# Editing a minibinder against a Rieske domain protein

Our target was a Rieske domain-containing protein from Bradyrhizobium.

Target sequence: MTTTTTSWKHLCAAAKLREGEPLGFTVDELRIGLYKIDDEIFATDDVCPHAFALLSTGFIEGHVVECPLHGAMFDVRNGECHAGDYDDIRVFPVEVRDGEVYVNIDGAAAA

Starting binder sequence: SRDRFFEFVASIFGRPEQLANGPFGRFLRRAERNGNYEPFLENARFFGATDESLRYLLAETEENIEYYRDSDPAKVEFLELLRAILRAVLRQ

Predicted complex (target, then binder):
């Protein structure tokens, strides 16, 4: 098992997350949205690239978050935008360590 | 410094497709239904809104209600929802 970065940042207790109730965090000038869906935890960019809105304040259906302002939709598992002409969002590795949620801000990937 | 939240909301006054049946209308209704305006404020403040810009937006909203009162009832209904939320937020 290989975890190789010093850029893991603590966000919150895992118990603070509730199914389908995202939370937003500011970490080192990044805004990150954190999602609990079917007991899995995902982390994405929180700023919608299309609408200048915070995705964590939007709507959740399954693994898809809908932007509250313009309705752009993103899969939180891989960051893919469902409306093909918009930029995808980044997703970040997440680990739970002793009941605490950590995100790797250097591990970002885009779809 | 630009208030990008104000720019977005002001653009809606000229774009009827973003009215009551769109995602922003659903967002505002959820805020009012729950009595929780923090998601609205979080978006507004993160993108540069100030109390001054929100008061200006309230004034623009009130002007648009009067402008459309007899010609576009659906737009007025949406604008009245926005007005209610702006009033609640600015009463703080």
């Amino acid at each position: 098992m290989t975890t190789t970065t010093t850029s893991w940042k603590h966000l919150c207790a895992a118990a603070k997350l509730r199914e389908g109730e995202p939370l937003g965090f500011t970490v080192d000038e990044l805004r990150i949205g954190l999602y609990k869906i079917d007991d899995e935890i995902f982390a994405t960019d929180d700023v919608c690239p299309h609408a200048f809105a915070l995705l964590s304040t939007g709507f959740i259906e399954g693994h898809v978050v809908e932007c509250p302002l313009h309705g752009a939709m993103f899969d939180v598992r891989n960051g893919e935008c469902h409306a093909g002409d918009y930029d995808d969002i980044r997703v970040f590795p997440v680990e739970v360590r002793d009941g605490e949620v950590y995100v790797n801000i250097d591990g970002a990937a885009a779809a | 410094s630009r208030d990008r939240f104000f720019e977005f909301v002001a653009s809606i006054f000229g774009r009827p497709e973003q009215l009551a049946n769109g995602p922003f209308g659903r967002f505002l209704r959820r805020a009012e239904r729950n009595g929780n305006y923090e998601p609205f404020l979080e978006n507004a403040r993160f993108f540069g809104a100030t109390d001054e810009s929100l008061r200006y937006l309230l004034a623009e909203t009130e002007e648009n209600i009067e402008y459309y009162r007899d010609s576009d009832p659906a737009k007025v209904e949406f604008l009245e929802l926005l007005r209610a939320i702006l009033r609640a937020v600015l009463r703080q």

Every structure and outcome I describe was predicted by computer and judged at the binding interface, not measured.

Design 1. We began with two binder edits, P to M at position 23 and R to W at position 26, both in helix 3. P23 had rested against the target's L69, H70 and G71, while R26 lay on its F59 and formed a salt bridge with its E66. With these edits in place, the target was predicted to be engaged far worse than by the reference, our best design so far and at this point the starting one. No reliable bound arrangement emerged. Losing the salt bridge may have hurt, but I couldn't separate the two edits.

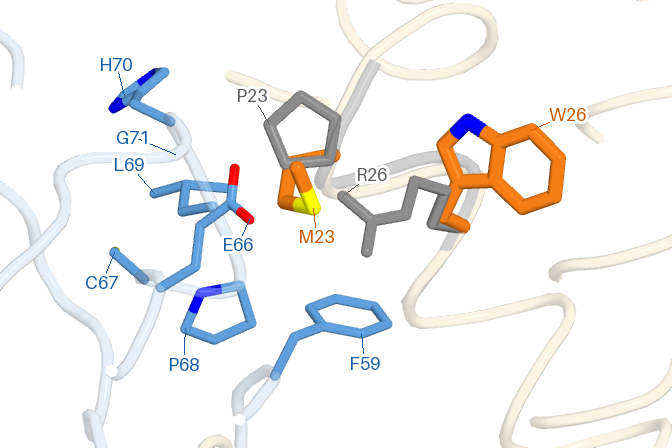
P to M at position 23 and R to W at position 26 near the target's F59, E66 and L69 to G71, with old side chains gray, new ones orange and target residues blue. These views use one predicted model apiece and draw its polar contacts as dashes; the text counts only contacts that most of the models share.

Design 2. Next came F to Y at position 27, where the binder's ring had packed against the target's T57 and P68. The predicted verdict on binding was that it worsened. Y27 kept those neighbors and also reached the target's F59, so the contacts didn't explain the loss. Perhaps the added hydroxyl was costly to bury.

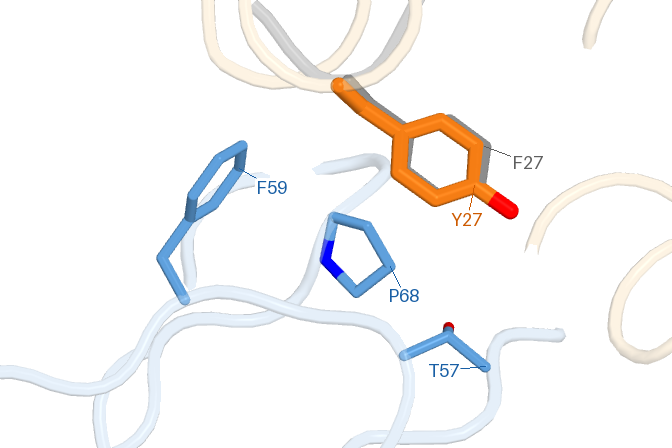
F to Y at position 27, with the target's T57, F59 and P68.

Design 3. This edit was R to N at position 30. The arginine, also in helix 3, had hydrogen-bonded to the target's backbone at T57 and G58 and leaned on its F59. In the mutant, predicted binding was diminished. N30 only grazed F59 and the hydrogen bonds were gone, presumably because asparagine was too short to reach.

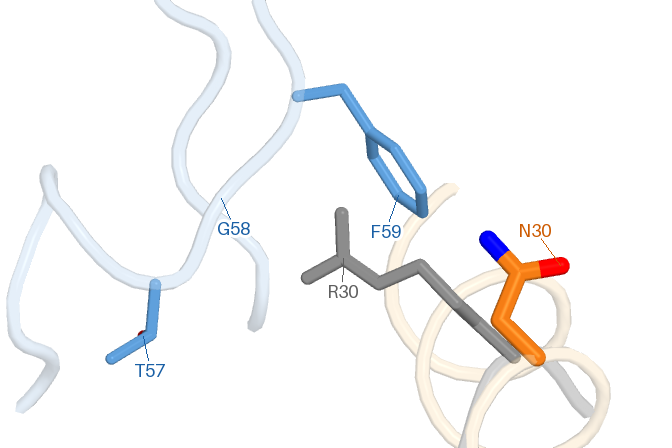
R to N at position 30, with the target's T57, G58 and F59.

Design 4. We returned to the arginine that met the target's F59 and E66, with R to D at position 26. My read of the prediction was a large loss in affinity. D26 hardly reached F59 and made no salt bridge. A short acidic side chain likely gave up the packing while putting negative charge near the target's glutamate.

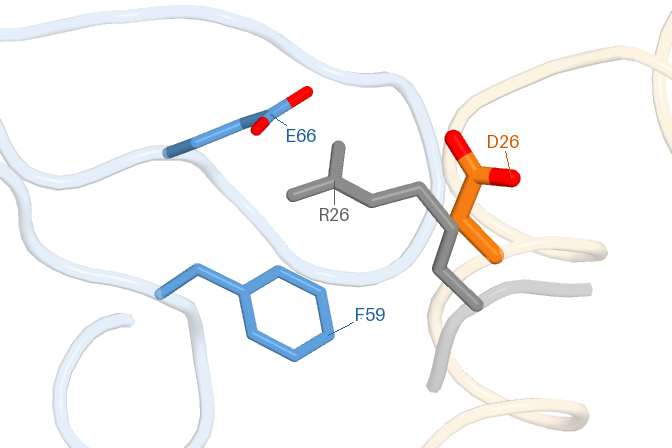
R to D at position 26, with the target's F59 and E66.

Design 5. Then came F to Q at position 27, replacing the ring that sat on the target's T57 and P68. For this variant, predicted binding deteriorated. Q27 hydrogen-bonded to the T57 backbone but lost the ring's packing. Elsewhere, the binder's P23 picked up the target's P68, and the binder's N43 stopped packing on the target's L54. Taken with the tyrosine, this suggested a site that preferred a wholly nonpolar side chain.

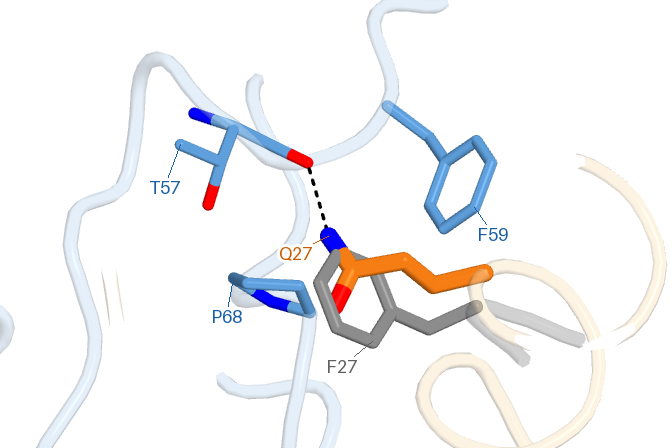
F to Q at position 27, with the target's T57, F59 and P68.

Design 6. Here we paired F to A at position 24 with R to L at position 26. F24 had packed on the target's L69 and shared a backbone hydrogen bond with its P68, while R26 held F59 and E66. With both in place, the target was predicted to be engaged far worse than by the reference. The binder found no dependable placement. A ring and a charge had gone together, and either could have mattered.

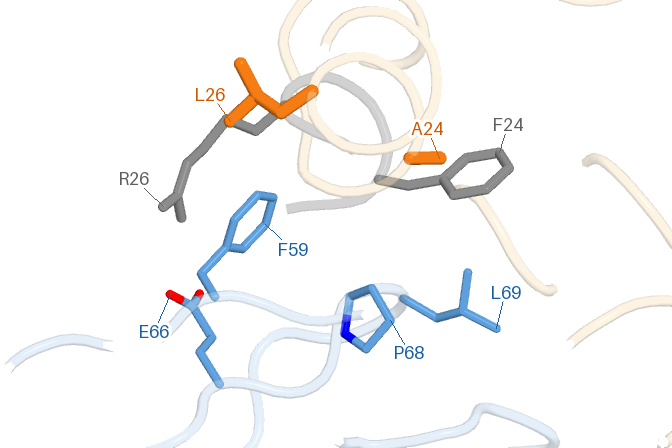
F to A at position 24 and R to L at position 26, with the target's F59, E66, P68 and L69.

Design 7. We moved to helix 2 for L to Y at position 19, where the leucine had no lasting contact with the target. The computed verdict was that binding improved, and this became the reference. Y19 had no lasting contact either, so the interface offered no direct explanation. The tyrosine may have helped position nearby parts of the binder.

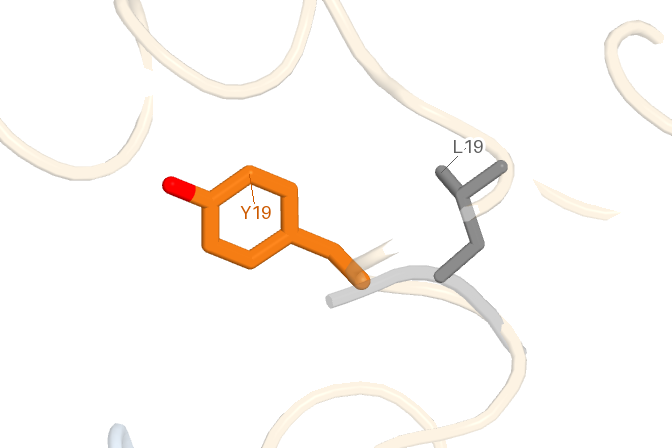
L to Y at position 19, with no target residue near enough to draw.

Design 8. With Y19 carried forward, we tried F to L at position 8, in helix 1. F8 had touched the target's L69 and H70. The mutant's predicted binding was roughly preserved, and the reference stayed. L8 kept L69, but both it and the binder's P23 lost H70. Meanwhile, the binder's Y19 now packed on L69 and H70 and hydrogen-bonded to H70, which may have compensated.

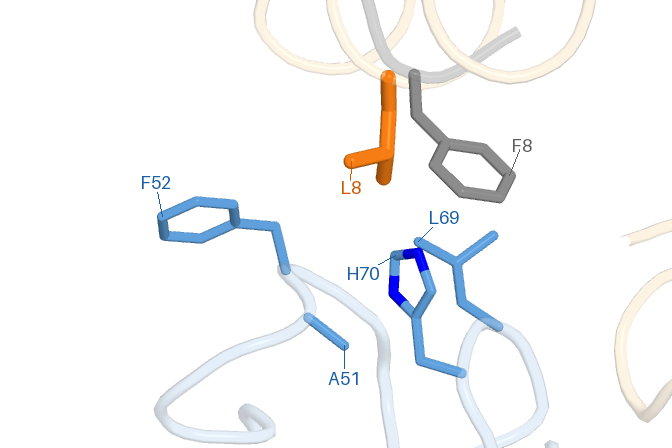
F to L at position 8, with the target's A51, F52, L69 and H70.

Design 9. Two edits came in helix 4, E to D at position 42 and F to M at position 47. E42 had formed a salt bridge with the target's R31 and touched its L54; F47 had sat against its V47, F52, A53 and L54. My read of the prediction was a gain in affinity, and both edits entered the reference. D42 lost the salt bridge and merely brushed L54. M47 packed on A53 and L69, and the binder's F46 gained the target's F52. Flexible methionine may have fitted this nonpolar patch better, though neither edit was tested alone.

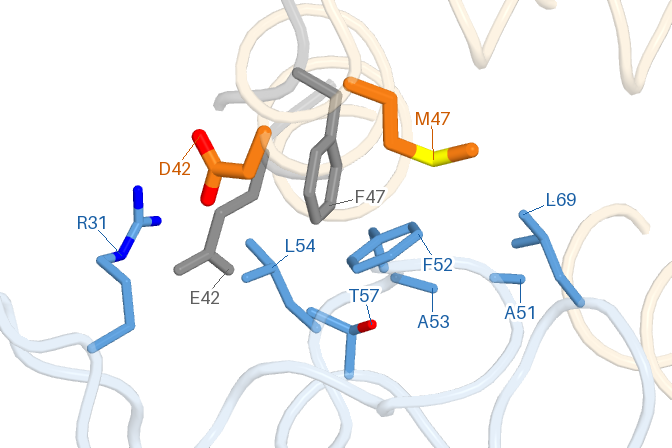
E to D at position 42 and F to M at position 47, with target residues including R31, F52, A53, L54 and L69.

Design 10. We combined R to A at position 30 with P to L at position 39. R30 had bonded to the target's backbone at T57 and G58 and touched its F59; P39, in helix 4, had rested on T57. For this variant, predicted binding deteriorated sharply. No trustworthy complex came back. Alanine could not supply arginine's side-chain hydrogen bonds, but replacing the proline may also have contributed.

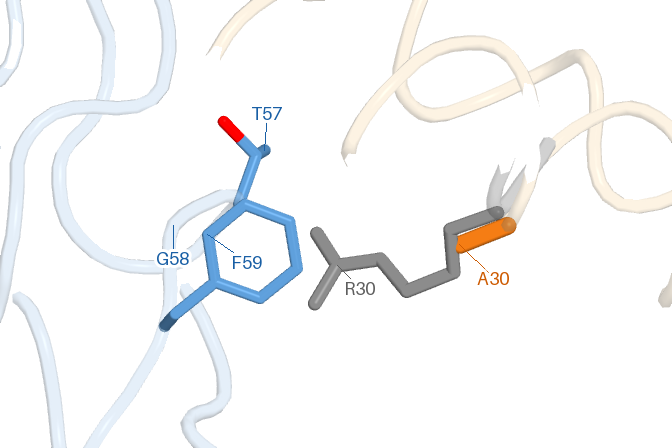
R to A at position 30, with the target's T57, G58 and F59.

Design 11. Next were F to W at position 24 and F to N at position 27. F24 had met the target's P68 and L69, and in the current reference F27 lay against its T57, F59 and P68. With this pair in place, the target was predicted to be engaged far worse than by the reference. The binder's placement was uncertain. Asparagine fitted the pattern of polar groups faring poorly at 27, although tryptophan's bulk was another possible cause.

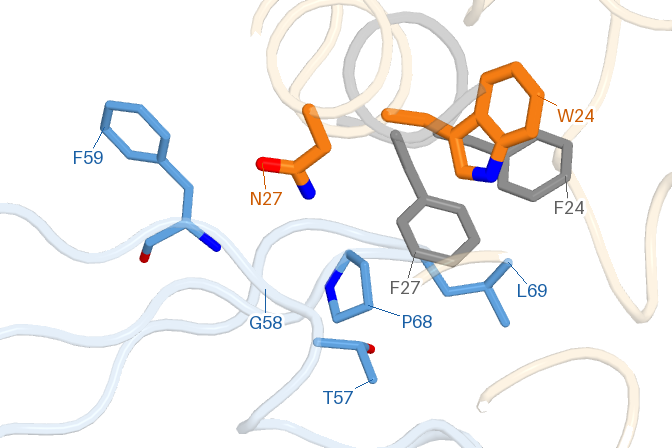
F to W at position 24 and F to N at position 27, with the target's T57, G58, F59, P68 and L69.

Design 12. This edit was M to E at position 47, where the methionine had packed on the target's A53 and L69. The predicted verdict was that binding worsened greatly. E47 lost both and touched the target's F52 instead. A carboxylate probably paid heavily for leaving water to sit among nonpolar residues.

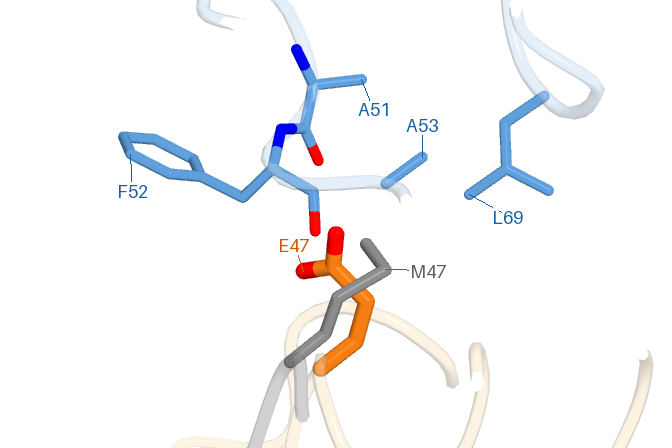
M to E at position 47, with the target's A51, F52, A53 and L69.

Design 13. We then made R to I at position 26 and R to V at position 30. Both arginines had leaned on the target's F59, with R26 pairing with its E66 and R30 bonding to its backbone. The mutant's predicted binding was greatly diminished. No convincing bound structure appeared. These short, branched side chains could make neither salt bridges nor hydrogen bonds, which likely left this stretch unanchored.

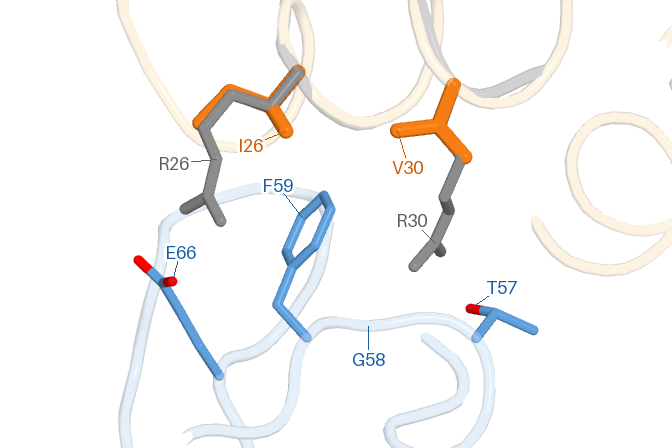
R to I at position 26 and R to V at position 30, laid onto the earlier design's pose, with the target's T57, G58, F59 and E66.

Design 14. Back in helix 1 came S to D at position 11, a serine without persistent target contact. My read of the prediction was no real difference in affinity, so we kept the reference. D11 also stayed clear, although the binder's M47 lost the target's A53. The charge was probably tolerated because it lay outside the contact surface.

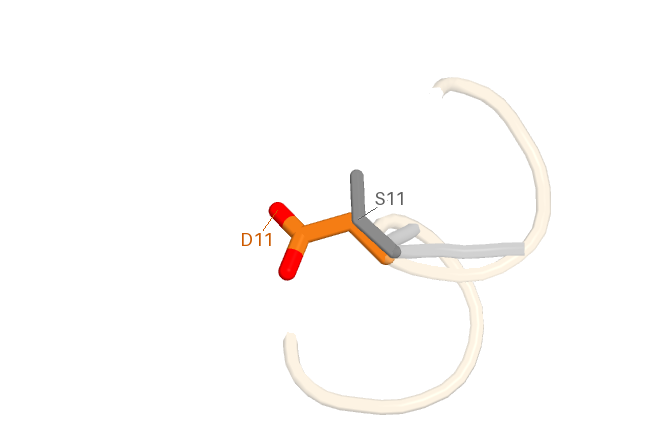
S to D at position 11, with no target residue near enough to draw.

Design 15. Over in helix 6 came K to V at position 75, where the lysine had no steady contact with the target. For this variant, predicted binding improved, making it the reference. V75 made no steady contact either, and the binder's P23 lost the target's H70. The contacts didn't account for the gain; an indirect effect through the binder's fold or charge was possible.

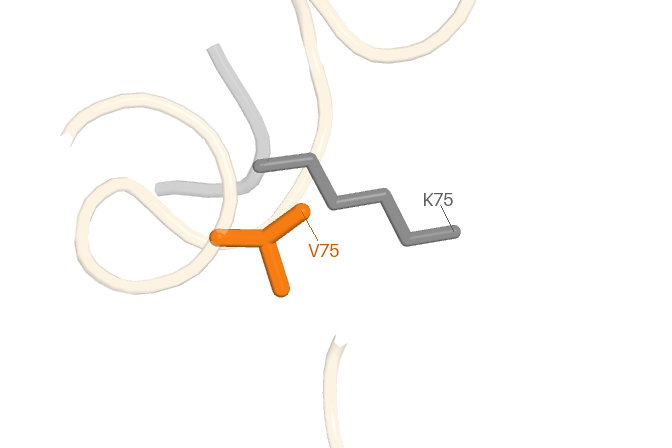
K to V at position 75, with no target residue near enough to draw.

Design 16. We tried M to R at position 47, where the methionine now touched the target's F52, A53 and L69. With arginine in place, the target was predicted to be engaged far worse than by the reference. R47 hydrogen-bonded to the target's A51 backbone but lost that packing, and the binder's F8 lost the target's H70. Since both charges had fared badly here, I inferred that the patch needed a nonpolar partner.

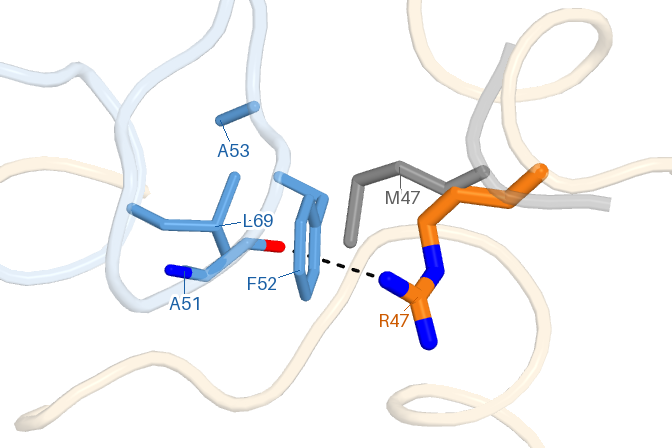
M to R at position 47, with the target's A51, F52, A53 and L69.

The best overall was design 15, carrying L to Y at position 19, E to D at position 42, F to M at position 47 and K to V at position 75. Its interface was confidently modelled, and its predicted binding was far better than the starting design's.

Final binder sequence: SRDRFFEFVASIFGRPEQYANGPFGRFLRRAERNGNYEPFLDNARFMGATDESLRYLLAETEENIEYYRDSDPAVVEFLELLRAILRAVLRQ

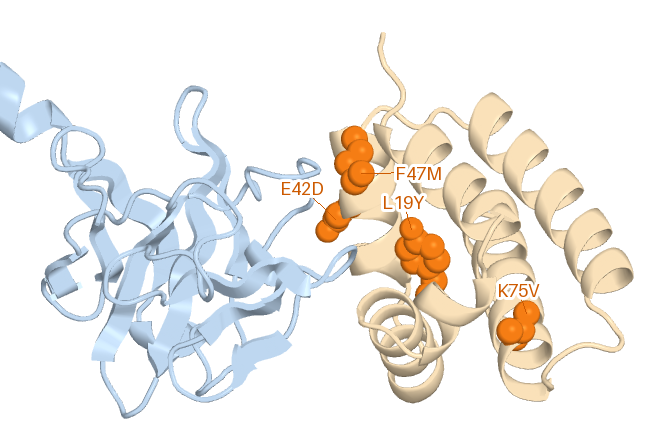
The whole final complex, with the target pale blue, the binder pale orange and side chains that differ from the start as orange spheres.

So what did this target want? In helix 3, the predictions favored long, positive side chains: binder R26 to pair with the target's E66, and binder R30 to reach its backbone at T57 and G58, both lying on its F59. Between them, they favored an unmodified phenylalanine ring at binder position 27. In helix 4, they favored a nonpolar residue such as methionine at 47, against the target's F52, A53 and L69.

The binder's R4, P23, F24, P39, N43 and F46 also carried the interface, though none was edited alone. Position 8 accepted F or L, the salt bridge from position 42 appeared dispensable, and Y19 and V75 helped without steady target contact. The predictions argued against shortening either helix 3 arginine, adding polar groups at 27, or placing either charge at 47, even where the new side chain gained a hydrogen bond.